An arginine on a helix, with a lysine one turn before it and an aspartate one turn after, is the landmark of this site on a Bola-like protein from Stramenopiles. The chain shown may be one domain of the full protein.

Target sequence: MNKLLSDALEADYVMVRDVSGGCGSMYQVLVVSSKFQGVPLVKQHRMVKDALKAEIADMHGLTVRTMTPEKFEAAKAAQGGQ

The binder is an antibody Fv with a heavy chain (HC) and a light chain (LC). Numbers run sequentially along each chain, so they don't follow antibody numbering schemes.

Starting design: VH: EVQLQQSGAELVRPGALVKLSCKASGFTFTDSTSHWVKQRPEQGLELIGWIDLFRGKIIYDPKFQDKASITADTSSNTAYLQLSSLTSEDTAVYYCARGESDDKLYWGQGTTLTVSS VL: DIKMTQSPSSMSASLGESVTITCKASRDIFKFLSWYQQKPWKSPKTLIYYADDLMDGVPSRFSGSGSGQDYSLTISSLESDDTATYYCLQNRRNPHTFGSGTKLELK

The landmark residues are target R46, K43 and D50. Below, binder residues carry HC or LC, and residues without a chain label belong to the target. All structures and binding outcomes here come from computation; none has been measured in an assay.

In the starting model, LC D52 and LC D53 form salt bridges with R46, and LC D53 also reaches K43. LC Y50 lies over K43, R46 and M47 and H-bonds to D50, which also pairs with LC K31. LC F32 covers L9, K35 and M47, while LC F30 rests on D7 and A8. On the other side, HC F54 sits against Q37 and E70, HC R55 against S34, and HC D102 pairs with K35. This design is the first baseline.

The first mutant carries LC R92Q, in CDR-L3. The old arginine forms a salt bridge with E10 and H-bonds to the backbone of D7. The mutant is a better predicted binder and becomes the baseline. Q92 H-bonds to the backbone of D7 and A8, and its own backbone H-bonds to K35. LC R93 now pairs with D7 and LC F30 reaches L4, though HC D102 loses K35. A neutral side chain probably sits more easily beside K35 than an arginine does.

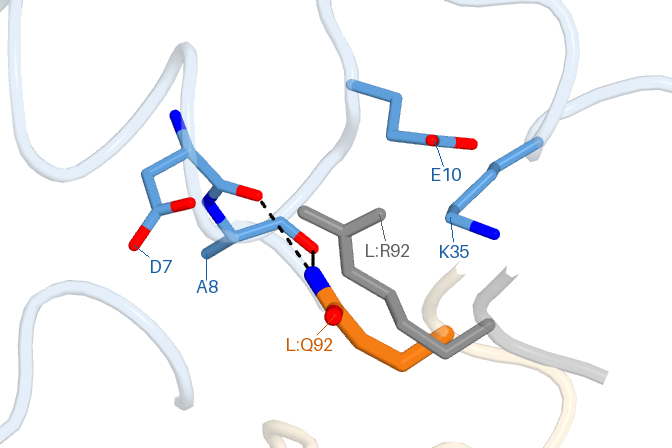
LC R92Q near target D7, A8, E10 and K35, with the old side chain in gray, the new one in orange and target residues in blue. Here and below, any dashes link polar atoms that lie close in one sampled model; some don't hold up in repeat predictions, and the text doesn't count them.

LC N91M changes the neighbouring CDR-L3 position, where the backbone of N91 H-bonds to K35. This mutant is predicted to bind far worse, and the baseline stays. The model doesn't settle on a pose, so there are no new contacts to read. The lost H-bond belongs to the backbone, so the likely trouble is a greasy side chain in place of a polar one.

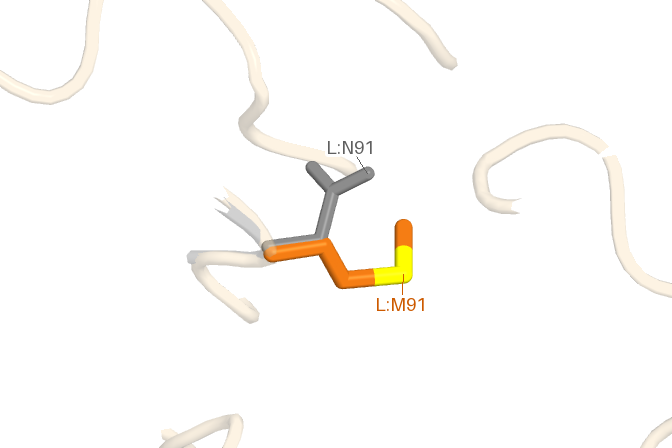
LC N91M laid onto the earlier design's pose, with no target residue close enough to be drawn.

Three changes come together in HC F54S/HC R55I/LC F30L. In the baseline, HC F54 (CDR-H2) covers Q37 and E70, its neighbour HC R55 H-bonds to S34, and LC F30 (CDR-L1) rests on L4 and A8. The mutant is a far poorer predicted binder and is dropped. Its pose is uncertain. Two aromatic rings and a charged side chain are gone, which probably strips contact from both chains, but the shares can't be separated.

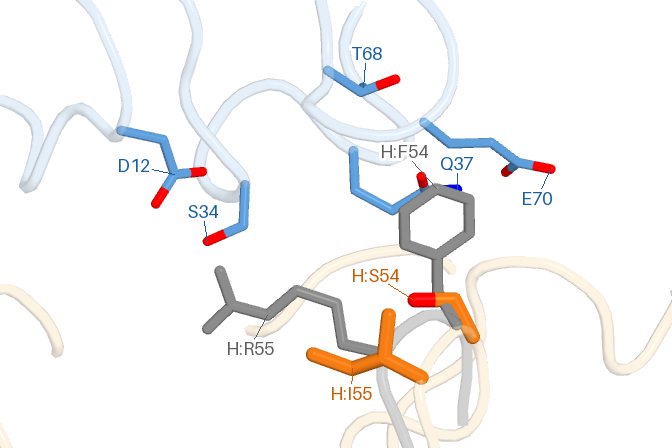
HC F54S and HC R55I laid onto the earlier design's pose, near target D12, S34, Q37, T68 and E70.

The next mutant is HC R55S/LC F30Y/LC Y50R. HC R55 contacts S34, LC F30 covers L4 and A8, and LC Y50 (CDR-L2) spans K43, R46 and M47 while H-bonding to D50. Predicted binding is far worse, so the baseline is unchanged. No reliable pose emerges. An arginine at LC 50 would put positive charge beside K43 and R46, a plausible part of the problem, though three changes are mixed here.

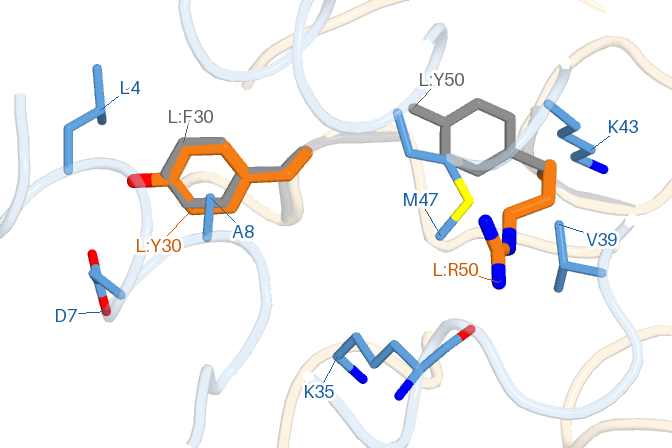
LC F30Y and LC Y50R laid onto the earlier design's pose, near target L4, D7, A8, K35, V39, K43 and M47.

LC N94S is a single change further along CDR-L3, at a residue with no steady contact to the target. The mutant is predicted to bind better and is carried forward as the baseline. S94 makes no steady contact either, so the contacts don't explain the gain.

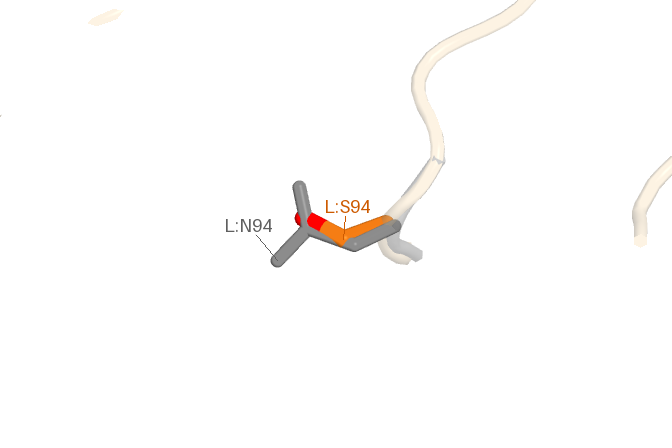
LC N94S in CDR-L3, with no target residue close enough to be drawn.

LC Y49V/LC Y50F/LC N91L alters three light-chain positions. LC Y49, a framework residue, only grazes K43; LC Y50 covers K43, R46 and M47 and H-bonds to D50; the backbone of LC N91 H-bonds to K35. The result is a far poorer predicted binder, and the baseline holds. The new contacts can't be read with confidence. Phenylalanine has no hydroxyl with which to keep the H-bond to D50, which may contribute, but the changes aren't separated.

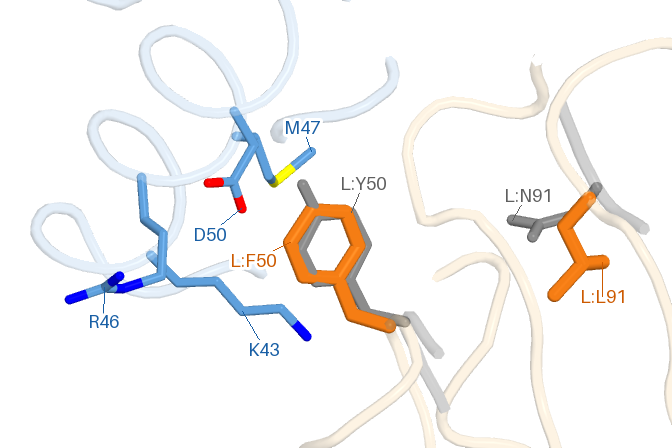
LC Y50F and LC N91L near target K43, R46, M47 and D50.

In HC F54D/HC E100Y/LC D53F, the old HC F54 lies against Q37 and E70, HC E100 (CDR-H3) makes marginal contact with Q37 and G38, and LC D53 (CDR-L2) forms salt bridges with K43 and R46. The mutant is predicted to bind far worse and goes no further. D54 now sits near the like-charged E70, Y100 touches no more than E100 did, and F53 covers K43 and R46 without neutralizing them. HC R55 gains P69 and LC Y49 settles on K43, while LC Y50 loses its packing against R46. Unfavorable charge at HC 54 and lost salt bridges at LC 53 are both likely factors.

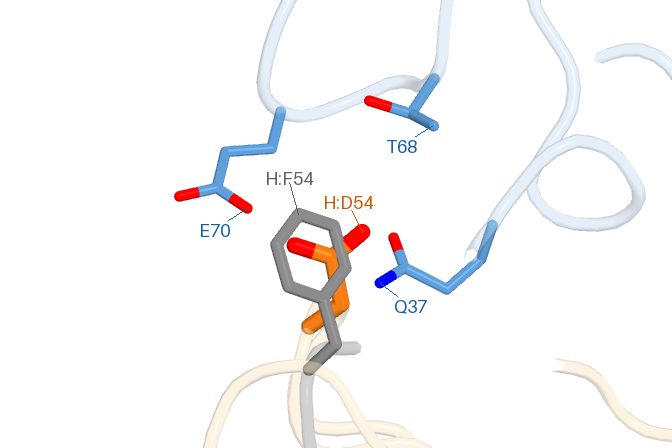
HC F54D near target Q37, T68 and E70.

LC Y49R places a different side chain at the framework position that grazes K43. On its own, this change makes a far poorer predicted binder, and the baseline remains. The model gives no pose to trust. The simplest inference is repulsion, since arginine and K43 are both positive.

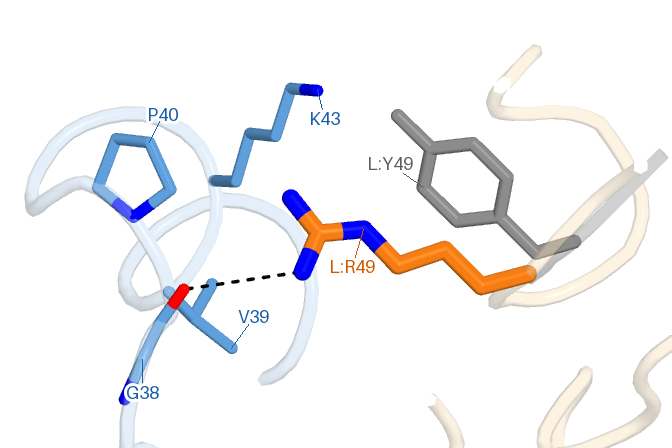
LC Y49R near target G38, V39, P40 and K43.

HC F54E returns to the CDR-H2 phenylalanine that rests on Q37 and E70. As a single change, it is predicted to bind far worse and isn't kept. The pose is unclear, so the contacts can't be compared directly. Glutamate removes the aromatic surface and brings a negative charge towards E70, a likely reason that also fits the aspartate mutant.

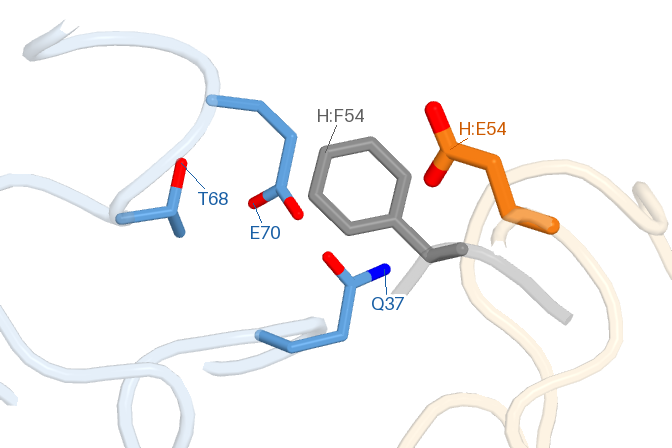
HC F54E laid onto the earlier design's pose, near target Q37, T68 and E70.

LC D53I/LC R93N removes charge at two places. LC D53 pairs with K43 and R46; LC R93 (CDR-L3) forms salt bridges with D7 and E10 and H-bonds to the backbone of D7. The mutant is a much poorer predicted binder, leaving the baseline as it was. Its interface isn't confidently modelled. Neither isoleucine nor asparagine can form a salt bridge, so lost charge pairing is the likely cause, without showing which position matters more.

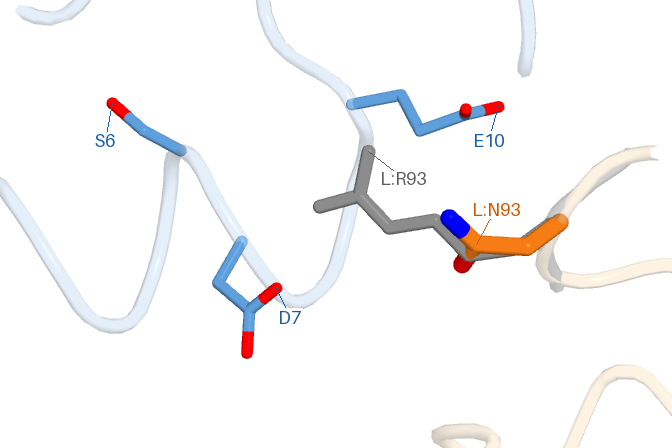
LC R93N laid onto the earlier design's pose, near target S6, D7 and E10.

The mutant HC E100K/LC D52E/LC N91H combines a charge reversal with two milder changes. HC E100 makes slight contact with Q37 and G38, LC D52 (CDR-L2) pairs with R46, and the backbone of LC N91 H-bonds to K35. It is predicted to bind better, and all three changes enter the baseline. K100 still touches Q37 and G38 only lightly, E52 keeps the salt bridge with R46, and H91 keeps the backbone H-bond. HC D103 also gains a salt bridge with K43, which may help; credit can't be divided among the changes.

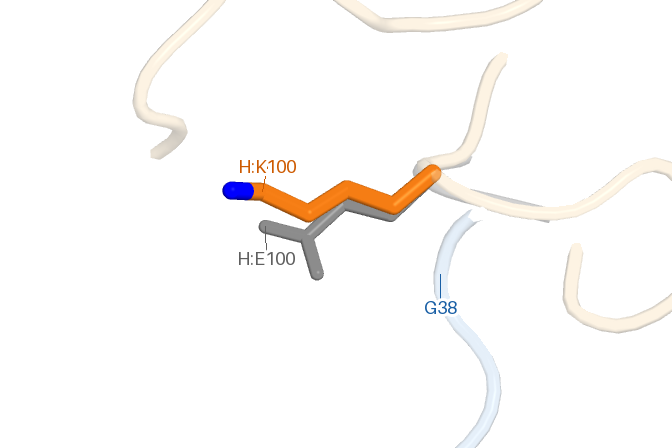
HC E100K near target G38.

LC F30Y now appears alone. The phenylalanine rests on L4 and A8. Predicted binding is about the same, so the baseline isn't replaced. Y30 keeps both contacts and adds an H-bond to D7. The cost of taking the polar hydroxyl out of water may offset that bond. The result also suggests that in the earlier HC R55S/LC F30Y/LC Y50R mutant, the damage came mainly from the other two changes, though the baseline was different then.

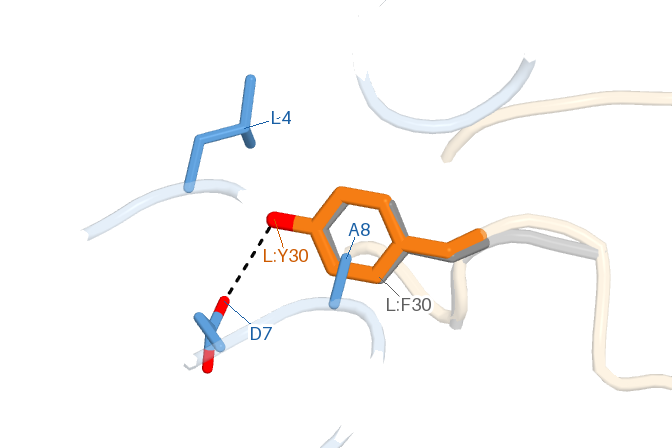
LC F30Y near target L4, D7 and A8.

LC F32H changes another CDR-L1 aromatic, which covers L9, K35 and M47. The mutant is predicted to bind far worse, and the baseline stands. H32 touches only K35. Histidine is smaller and more polar than phenylalanine, so it probably suits the greasy L9 and M47 poorly.

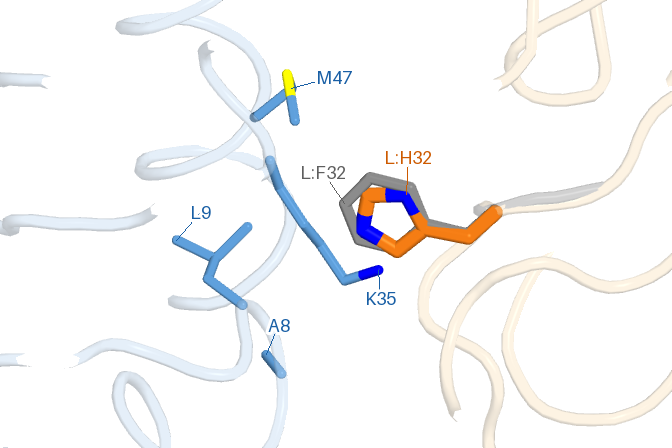
LC F32H near target A8, L9, K35 and M47.

HC D31L/HC D52S changes one residue in CDR-H1 and one in CDR-H2. HC D31 has a marginal contact with Q37, and HC D52 has no steady contact. This is a better predicted binder, and both changes join the baseline. Neither L31 nor S52 holds a steady contact, but HC F54 now also lies against S34 and HC S101 against G38. The direct contacts don't explain the gain, and the two changes aren't separated.

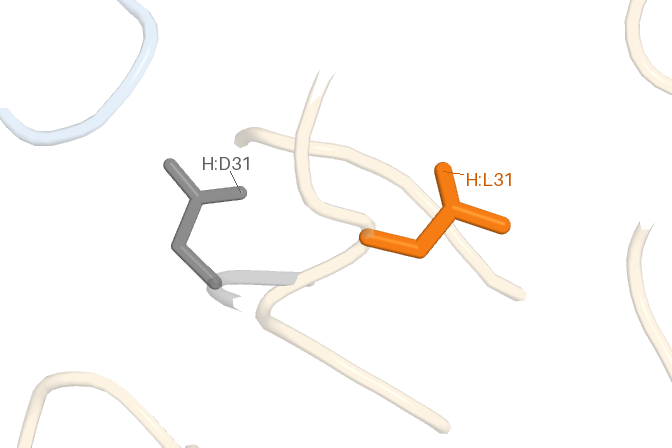
HC D31L, with the old binder laid onto the new pose and no target residue close enough to be drawn.

LC F30V is another single change at the residue that rests on L4 and A8. The mutant is a poorer predicted binder and isn't adopted. V30 keeps A8 and touches A51 but loses L4. Elsewhere, HC R55 H-bonds to S34, while HC F54 loses S34, LC R27 loses its salt bridge with D7, and LC E52 loses the one with R46. Valine is smaller and has no ring, so it probably fills this spot less well.

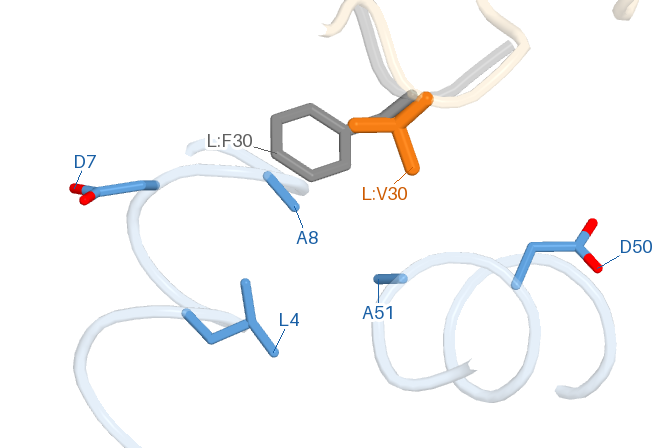
LC F30V near target L4, D7, A8, D50 and A51.

HC S101M/LC K31R/LC Y49L spans both chains. HC S101 (CDR-H3) touches G38, LC K31 (CDR-L1) forms a salt bridge with D50 despite the nearby positive R46, and LC Y49 grazes K43. The mutant is predicted to bind far worse, so the baseline is retained. With no dependable pose, the contacts don't say why. K31R at least preserves the positive charge, but none of the three can be blamed or cleared.

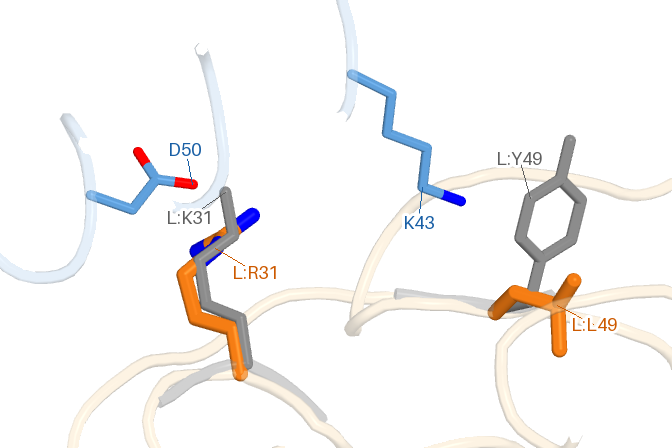
LC K31R and LC Y49L near target K43 and D50.

LC Y50L isolates the CDR-L2 tyrosine that covers K43, R46 and M47 and H-bonds to D50. Predicted binding is worse, and the baseline doesn't change. L50 touches only M47. LC Y49 gains an H-bond to K43 and LC E52 lies against R46, but HC D103 loses its salt bridge with K43. Leucine lacks both the ring and the hydroxyl, which likely accounts for much of the loss.

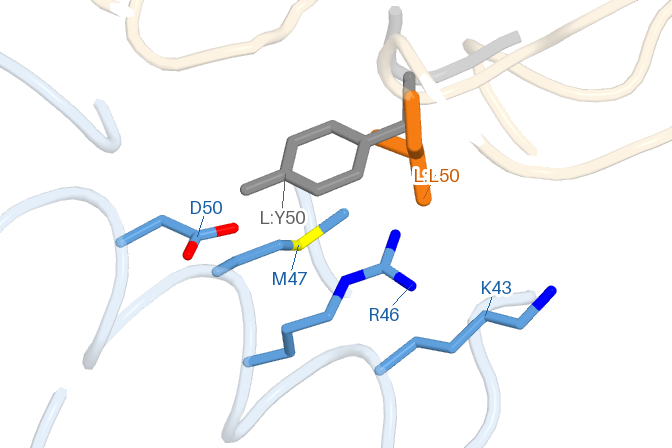
LC Y50L near target K43, R46, M47 and D50.

LC F30L/LC Y49N/LC E52G changes three light-chain positions. LC F30 covers L4 and A8, LC Y49 grazes K43, and LC E52 pairs with R46. The mutant is a far poorer predicted binder and is set aside. L30 keeps only A8, N49 H-bonds to K43, and G52 has no steady contact. HC R55 H-bonds to S34, but LC R27 and LC R93 lose their salt bridges with D7, and LC K31 no longer packs against D50. Glycine can't replace the charge of E52, a likely contributor among the three.

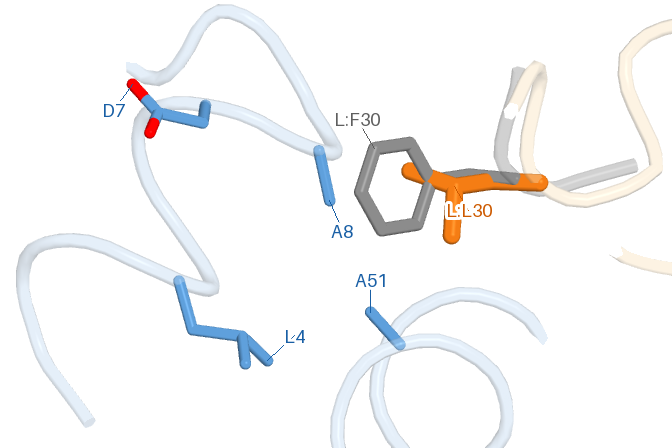
LC F30L near target L4, D7, A8 and A51.

The best design is therefore the HC D31L/HC D52S mutant, which also carries LC R92Q, LC N94S, HC E100K, LC D52E and LC N91H. It is predicted to bind far better than the starting design.

Final design: VH: EVQLQQSGAELVRPGALVKLSCKASGFTFTLSTSHWVKQRPEQGLELIGWISLFRGKIIYDPKFQDKASITADTSSNTAYLQLSSLTSEDTAVYYCARGKSDDKLYWGQGTTLTVSS VL: DIKMTQSPSSMSASLGESVTITCKASRDIFKFLSWYQQKPWKSPKTLIYYAEDLMDGVPSRFSGSGSGQDYSLTISSLESDDTATYYCLQHQRSPHTFGSGTKLELK

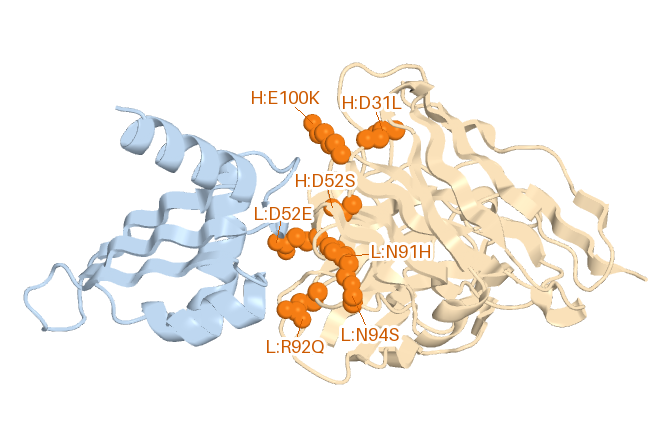
The whole final complex, with the target in pale blue, the binder in pale orange and the side chains that differ from the start as orange spheres.

What this target wants, as far as the predictions go, is a light chain that matches its charges and fills the gaps between them. K43 and R46 favor acids at LC 52 and LC 53: aspartate and glutamate both pair with R46 at LC 52, while losing the acid at either position has been seen only alongside other changes. D7 and E10 face LC R93, whose replacement is likewise untested alone. LC 50 favors tyrosine, since leucine alone is worse and phenylalanine and arginine appear only in poor combinations.

LC F32 should stay aromatic and greasy, as histidine fails there. LC 30 accepts phenylalanine or tyrosine about equally, but valine is worse. LC 92 favors glutamine over arginine, and LC 91 tolerates a polar asparagine or histidine but not methionine. On the heavy chain, F54 wants to remain an aromatic: glutamate alone is far worse, and the aspartate and serine mutants point the same way with less certainty.

The main things to avoid are an acid at HC 54 near E70, arginine at LC 49 near K43, and small or greasy replacements for LC Y50. The gains from LC N94S and from HC D31L/HC D52S are worth keeping, but their contacts offer no rule to carry elsewhere.